Substitutions in a minibinder against a Corynebacterium NAD(P)H-dependent oxidoreductase

The target is a Corynebacterium NAD(P)H-dependent oxidoreductase, possibly just one domain of it: MRKLVVVSAGVSDPSTTRILANRIAEAVDVQVSKRGEGLEIEYIELRELAVSLGTVMSTGLYDEKLRTALDTVSGADGLIAATPVFARP

The starting binder is: MRIFIAKIRSDDGFRFYVYGKTKEDFEYFLSLNLEEYRKIGPVRVEEIKEAPEEALVDMFSEAQ

A model of the two together, with the target as the first chain:
Amino acid sequence: MRKLVVVSAGVSDPSTTRILANRIAEAVDVQVSKRGEGLEIEYIELRELAVSLGTVMSTGLYDEKLRTALDTVSGADGLIAATPVFARP
Amino acid sequence: MRIFIAKIRSDDGFRFYVYGKTKEDFEYFLSLNLEEYRKIGPVRVEEIKEAPEEALVDMFSEAQ
């Protein structure tokens, strides 16, 4: 069993970024299955971490939400993160 | 802990990051991701680096 974490930075619903990331994750799942393995996929929405990221940048303190997200990524075998470039000036 | 990160840019306005804890896992997922992204349109690998795990915070901040 392998684990993939998918991180998306989209803000709209439905998000084109999330749709694209999900399409890629599904294709990866197919390839992992061809190798005789299972794939567990977990999603993280970066907008839910915005306060936590600001806090660690300003104080150096990791809150529980950010710690949990980092532990999730650290426990995974791989990660995809997708973001629209035009959403960042 | 050391991780491997690739930064990938698509020509249609998206940026992707691929991560792996070992070189073997990283290359495996990178190749699968590139194969699928290229079906959508041209992409470039802008950077591949090995970095400490704390670099994930920077990546999350940059992606936002």
């Amino acid at each position: 069993m392998r684990k993939l974490v998918v991180v998306s930075a989209g803000v709209s619903d439905p998000s084109t970024t999330r749709i694209l990331a999900n399409r890629i994750a599904e294709a990866v799942d197919v390839q992992v299955s061809k190798r005789g393995e299972g794939l567990e996929i977990e999603y993280i929405e970066l907008r839910e971490l915005a306060v936590s990221l600001g806090t660690v940048m300003s104080t150096g303190l990791y809150d529980e939400k950010l710690r949990t997200a980092l532990d999730t990524v650290s426990g995974a075998d791989g990660l995809i993160a997708a973001t629209p470039v035009f959403a960042r000036p | 802990m050391r991780i491997f990160i690739a930064k990938i840019r698509s020509d249609d306005g998206f940026r992707f990051y691929v991560y792996g804890k070992t070189k073997e896992d990283f290359e495996y997922f990178l190749s699968l991701n590139l194969e699928e992204y290229r079906k959508i349109g041209p992409v470039r690998v802008e950077e591949i680096k090995e970095a400490p795990e704390e670099a994930l915070v920077d990546m999350f901040s940059e992606a936002q």

Nothing here is measured in a lab: both the structures and the outcomes are computed predictions.

Candidate 1 is p.Asp58Ile + p.Gln64Met, and honestly, the prediction looks like a wash. Binder position 58 has no steady target contact either way. Met64 extends the binder's tail contact from target Ala50 to Leu46 and Leu53, but the extra hydrophobic packing brings no evident benefit. The starting binder remains the running best.

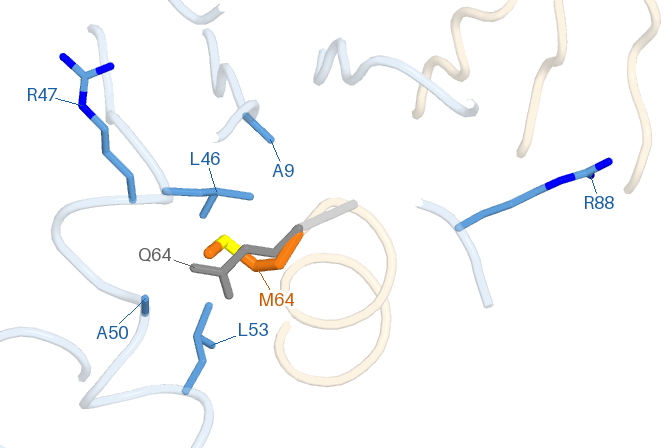
p.Gln64Met near target Leu46, Ala50 and Leu53, with the old side chain gray, the new one orange and target residues blue. Each close-up shows one of several predicted models, with close polar atoms joined by dashes; a bond that most other predictions lack is treated as absent in the text.

Candidate 2, p.Phe14Tyr + p.Gln64Lys, is predicted to leave the binder holding on about as tightly. Either ring at binder position 14 lies against target Thr17, Leu20 and Pro84, so the added hydroxyl seems tolerated. Lys64 lets go of target Ala50, again suggesting that the tail matters little.

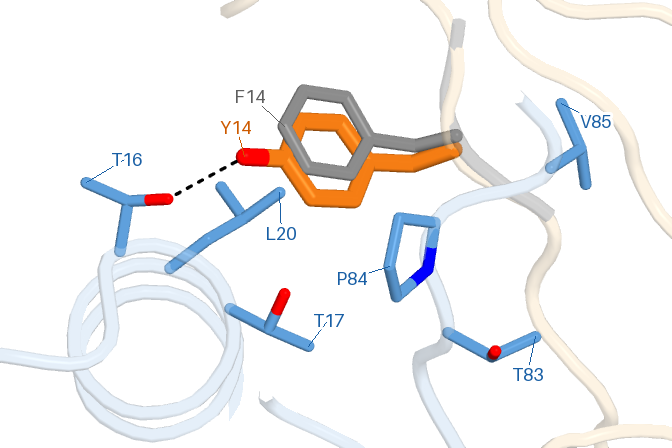
p.Phe14Tyr beside target Thr17, Leu20 and Pro84.

Candidate 3, containing p.Tyr19Val + p.Ala63Met, is predicted to bind far more tightly. In the binder's second helix, Ala63 touches only target Thr83. Methionine keeps that contact and its backbone hydrogen bond while reaching target Ala9, Leu46, Ala81 and Ala82, plausibly filling a hydrophobic pocket. On the binder's second strand, Val19 gives up tyrosine's contacts with target Val73 and Gly78 but stays paired with Leu79. Neither substitution is tested alone, and both enter the running best.

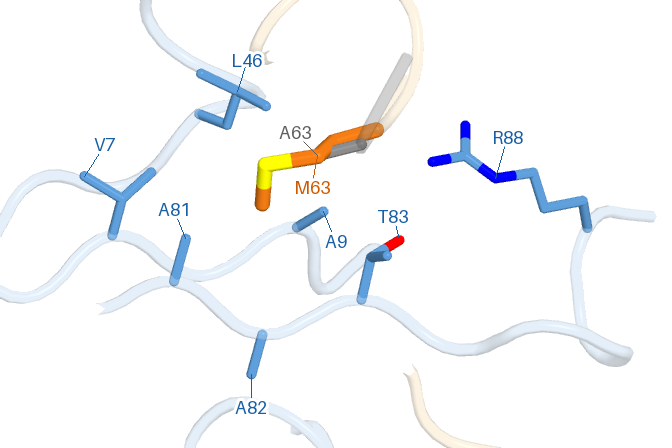
p.Ala63Met among target Ala9, Leu46, Ala81, Ala82 and Thr83.

For candidate 4, p.Gly13Ala + p.Arg15Ala, predicted binding is essentially unchanged. These binder strand positions keep their backbone hydrogen bonds to target Val85 and Thr83, respectively. The arginine's packing against both residues disappears, so the backbone pairing may be what counts here.

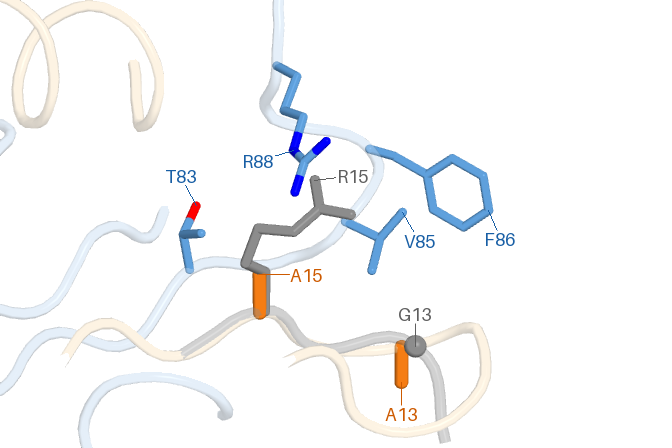
p.Gly13Ala + p.Arg15Ala opposite target Thr83 and Val85.

Candidate 5, p.Leu56Ile + p.Ser61Leu, looks like an improvement in the prediction. Both old residues, in the binder's second helix, only graze the target. Ile56 now rests against target Leu70 and Val73, and Leu61 against target Leu53 and Met57. Better coverage of this nonpolar surface probably explains the gain, and the pair joins the running best.

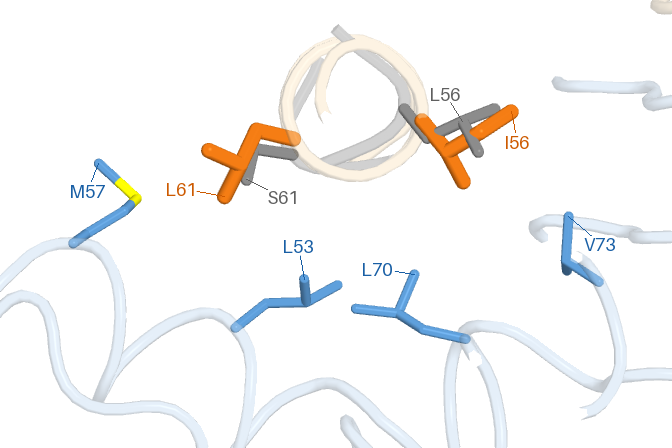
p.Leu56Ile + p.Ser61Leu with target Leu53, Met57, Leu70 and Val73.

Candidate 6, p.Tyr28Leu + p.Val57Phe, is expected to leave the binder attached less tightly. In the binder's first helix, Leu28 touches target Gln31, whereas tyrosine contacts Arg2 and Val32 and hydrogen-bonds to Glu37. The bulkier Phe57 keeps target Tyr62 but trades Leu70 for Leu53 and Val56. Either the missing tyrosine or the added bulk could be responsible.

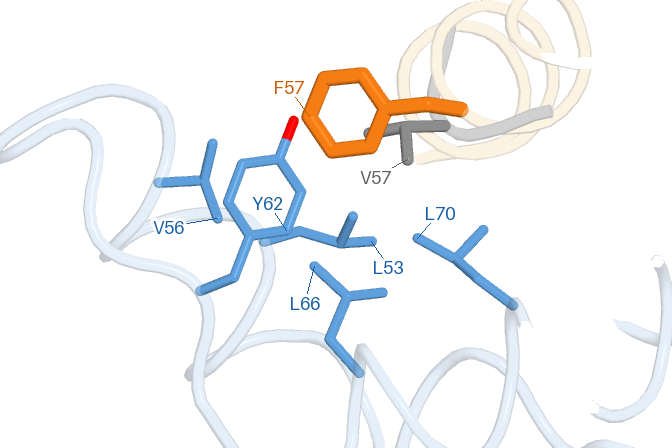
p.Val57Phe near target Leu53, Val56, Tyr62 and Leu70.

Candidate 7, containing p.Phe29Arg + p.Glu36Pro, is modelled as binding far more loosely. Phe29, in the binder's first helix, nestles among target Arg2, Leu4, Leu39, Asp77 and Gly78. Arginine gains hydrogen bonds and a salt bridge to target Asp77 but abandons the leucines. Pro36 still touches target Ala27, though proline may distort the helix. Binder Val19 also loses its backbone pairing with target Leu79.

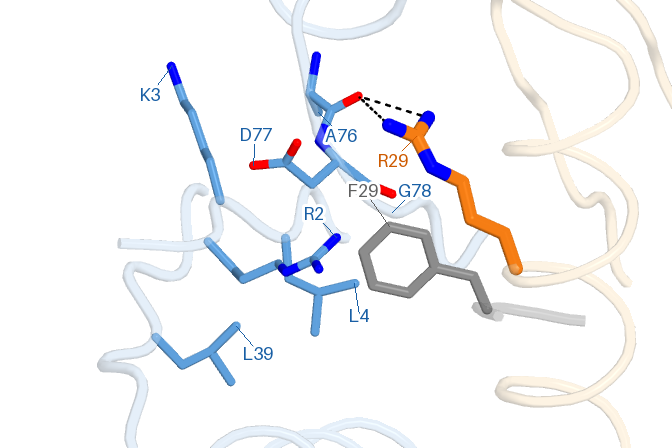
p.Phe29Arg among target Leu4, Leu39, Ala76 and Asp77.

For candidate 8, p.Arg15Glu + p.Asn33Phe, predicted binding improves. In the binder's first helix, Asn33 touches target Ile80, while phenylalanine spans both Ile24 and Ile80, a plausible match for two hydrophobic side chains. Glu15 keeps the backbone bond to target Thr83 and shifts its packing to Val85. Binder Glu36 also gains a hydrogen bond to target Gln31. Both substitutions pass into the running best, with their shares of the gain unknown.

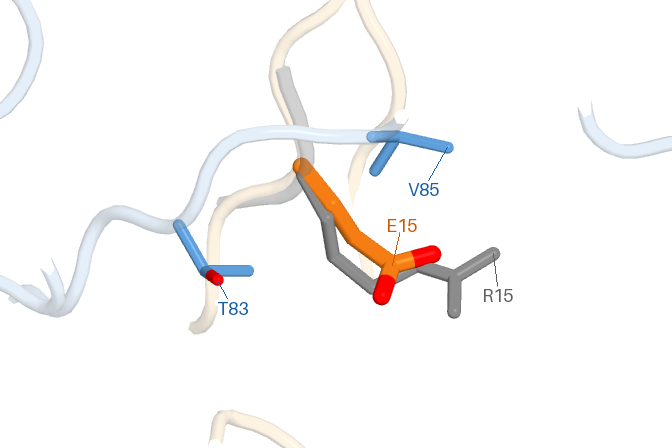
p.Arg15Glu opposite target Thr83 and Val85.

Candidate 9 is p.Phe16Met + p.Glu35Asp, and honestly, the computed result looks like a tie. On the binder's strand, Met16 keeps target Ala82 but lacks the ring's contact with Leu20, apparently an affordable loss. Binder Glu35 only brushes target Gln31 and Arg35, so shortening it removes little.

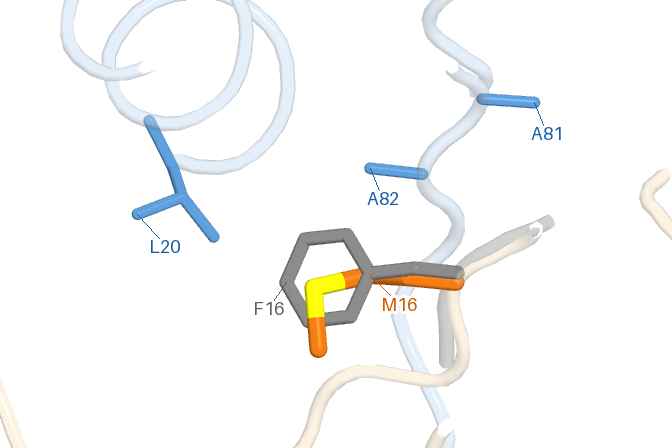
p.Phe16Met near target Leu20, Ala81 and Ala82.

Candidate 10, p.Phe14Pro + p.Met63Tyr, leaves the binder with a much weaker predicted grip. Pro14 still touches target Thr17 and Leu20, but proline suits strands poorly, and neighbouring binder Gly13 loses its backbone bond to target Val85. Tyr63 keeps methionine's packing partners but loses the backbone hydrogen bond to target Thr83. Disturbed backbone geometry at either site could explain the drop.

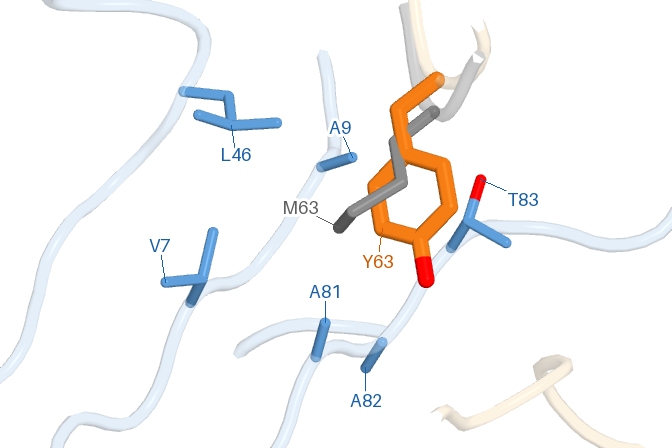
p.Met63Tyr among target Ala9, Leu46, Ala81 and Thr83.

Candidate 11, containing p.Leu61Pro + p.Met63Phe, is predicted to bind far more loosely. Pro61 loses leucine's contacts with target Leu53 and Met57 and may disrupt the binder's second helix. Phe63 lies against target Leu53, away from the pocket methionine occupies. Whether the ring or the nearby proline causes that displacement is unresolved.

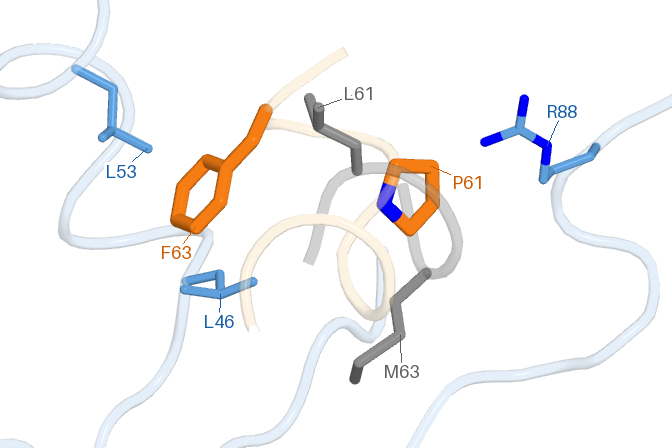
p.Leu61Pro + p.Met63Phe near target Leu46 and Leu53, with the old binder overlaid on the new pose.

For candidate 12, p.Tyr17Arg + p.Phe29Met, computed binding deteriorates. Arg17 preserves the binder strand's backbone bond and packing with target Ala81. Met29 keeps target Leu4 and Gly78 but exchanges Arg2, Leu39 and Asp77 for Met1 and Ile80. A flexible chain may fill this site less well than a flat ring, although the arginine could contribute too.

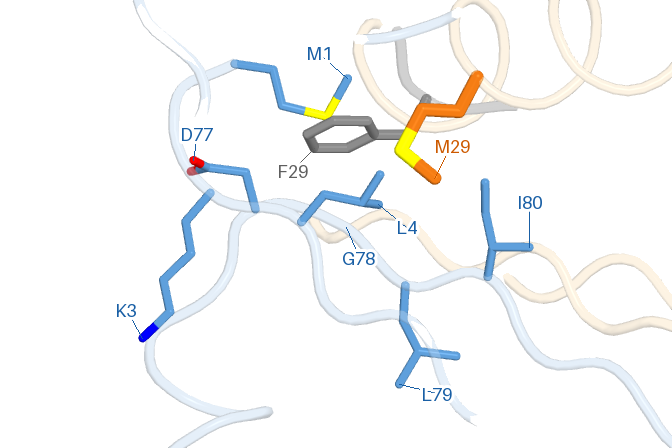
p.Phe29Met among target Met1, Leu4, Gly78 and Ile80.

Candidate 13, p.Phe29Gln + p.Tyr37Met, looks like a large step backward in the prediction. Polar Gln29 only skims the target patch around Leu4 and Gly78 that phenylalanine covers. Further along the binder's first helix, Met37 keeps target Ile24 but loses Leu20. Both changes reduce hydrophobic contact, a likely reason for the result.

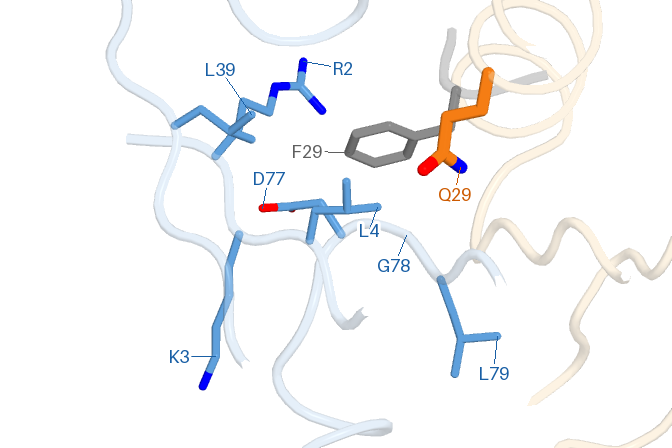
p.Phe29Gln near target Leu4, Leu39, Asp77 and Gly78.

Candidate 14, p.Glu36Tyr + p.Met63Leu, is expected to leave binding about as tight as before. Leu63 loses target Ala9 but retains Leu46, Ala81 and Thr83, including the backbone hydrogen bond, so another aliphatic side chain seems acceptable. Tyr36 keeps target Ala27 and trades Val28 and Gln31 for Arg23 and Ile24.

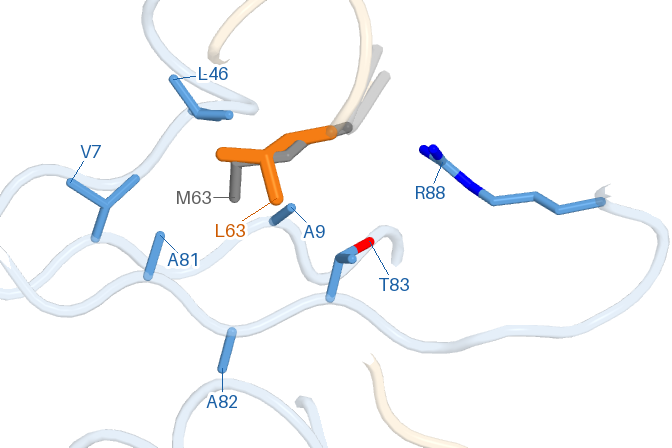
p.Met63Leu among target Ala9, Leu46, Ala81 and Thr83.

Candidate 15, containing p.Leu32Glu + p.Phe60Tyr, is modelled as binding much more loosely. In the binder's first helix, Glu32 touches target Gln31 in place of Val28 and Arg35. In the second, Tyr60 meets the same target Val7, Leu46 and Leu53 as phenylalanine. Those partners reveal no penalty, but burying a hydroxyl among them may be costly, as may replacing the leucine with a charge.

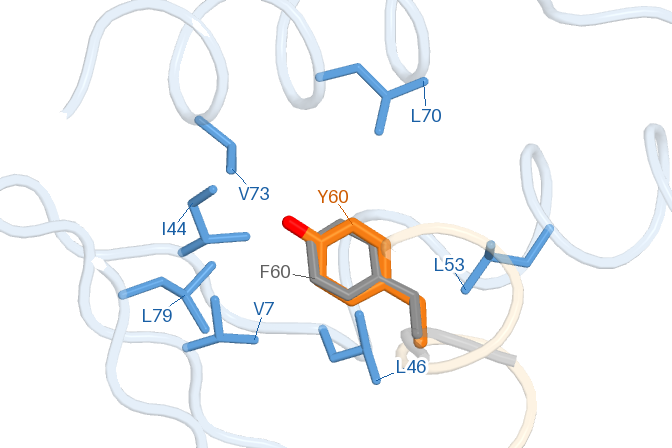
p.Phe60Tyr among target Val7, Leu46 and Leu53.

For candidate 16, p.Arg9Asp + p.Glu36Val, predicted binding stays about level. On the binder's first strand, Asp9 loses arginine's contact with target Val85. Val36 forfeits the hydrogen bond to target Gln31 but sits against Ile24, Ala27 and Val28. The lost contacts may be minor, or the new packing may offset them.

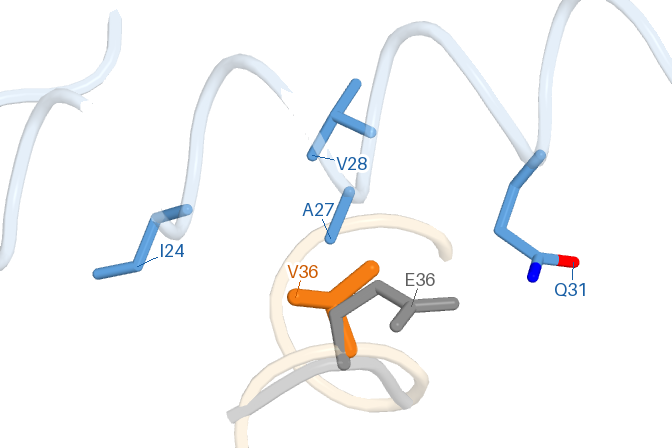
p.Glu36Val beside target Ile24, Ala27, Val28 and Gln31.

Candidate 17 is p.Glu15His + p.Met63Asn, and honestly, the prediction looks like a setback. His15 reproduces glutamate's contacts with target Thr83 and Val85. Asn63 hydrogen-bonds to target Thr83 but no longer reaches Ala9, Leu46 or Ala81, suggesting that a short polar residue leaves the pocket underfilled. An effect of the histidine cannot be excluded.

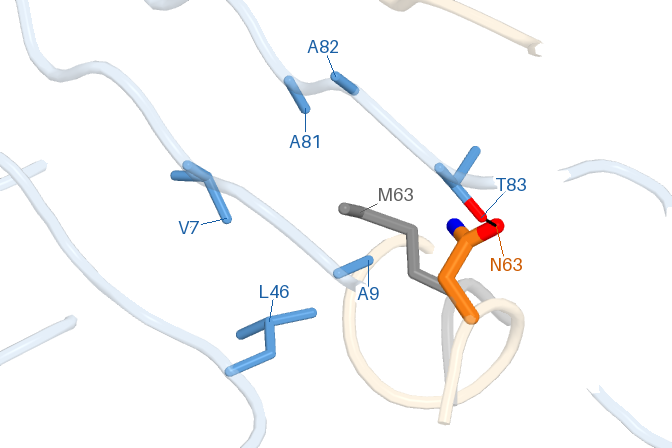
p.Met63Asn near target Ala9, Leu46, Ala81 and Thr83.

Candidate 18, p.Val18Glu + p.Glu53Ala, is predicted to leave the binder holding less tightly. Binder position 18 makes only glancing contact with target Leu79 and Ile80 either way, but a charge may be unwelcome beside these nonpolar residues. In the binder's second helix, Ala53 cannot make glutamate's hydrogen bond to target Ser74, which may also matter.

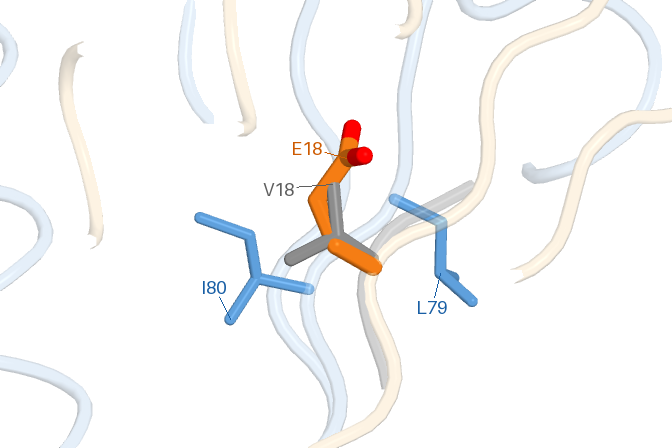
p.Val18Glu beside target Leu79 and Ile80.

The overall best is candidate 8, carrying p.Arg15Glu + p.Tyr19Val + p.Asn33Phe + p.Leu56Ile + p.Ser61Leu + p.Ala63Met. It ranks far above the starting binder and has a confidently predicted interface.

Its sequence is: MRIFIAKIRSDDGFEFYVVGKTKEDFEYFLSLFLEEYRKIGPVRVEEIKEAPEEAIVDMFLEMQ

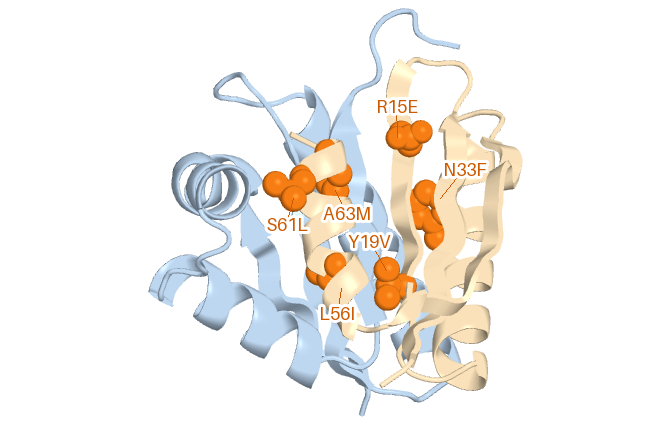
The whole final complex, with the target pale blue, the binder pale orange and side chains that differ from the start as orange spheres.

The predictions favor a binder strand paired with the target's backbone and flanked by two helices presenting hydrophobic faces. Binder positions 13, 15, 17 and 19 pair with target Val85, Thr83, Ala81 and Leu79. Valine suits position 19, while the side chain at 15 seems fairly free to vary.

Because substitutions come in pairs, preferences at single positions are inferences. In the binder's first helix, the predictions favor Phe29 against target Leu4 and Leu39, and Phe33 against target Ile24 and Ile80, supported by binder Tyr28 and Leu32. In the second, they favor nonpolar Ile56, Val57, Phe60 and Leu61, with methionine or leucine at 63 reaching target Leu46 and Ala81. Binder positions 35, 58 and 64 look permissive, and 36 accepts tyrosine or valine.

The predictions disfavor designs with proline in the pairing strand or either helix, added polarity at binder positions 18, 29, 32 or 60, or an aromatic or short polar residue at 63. A new hydrogen bond or salt bridge appears to be a poor trade where it costs the hydrophobic packing of binder position 29 or 63.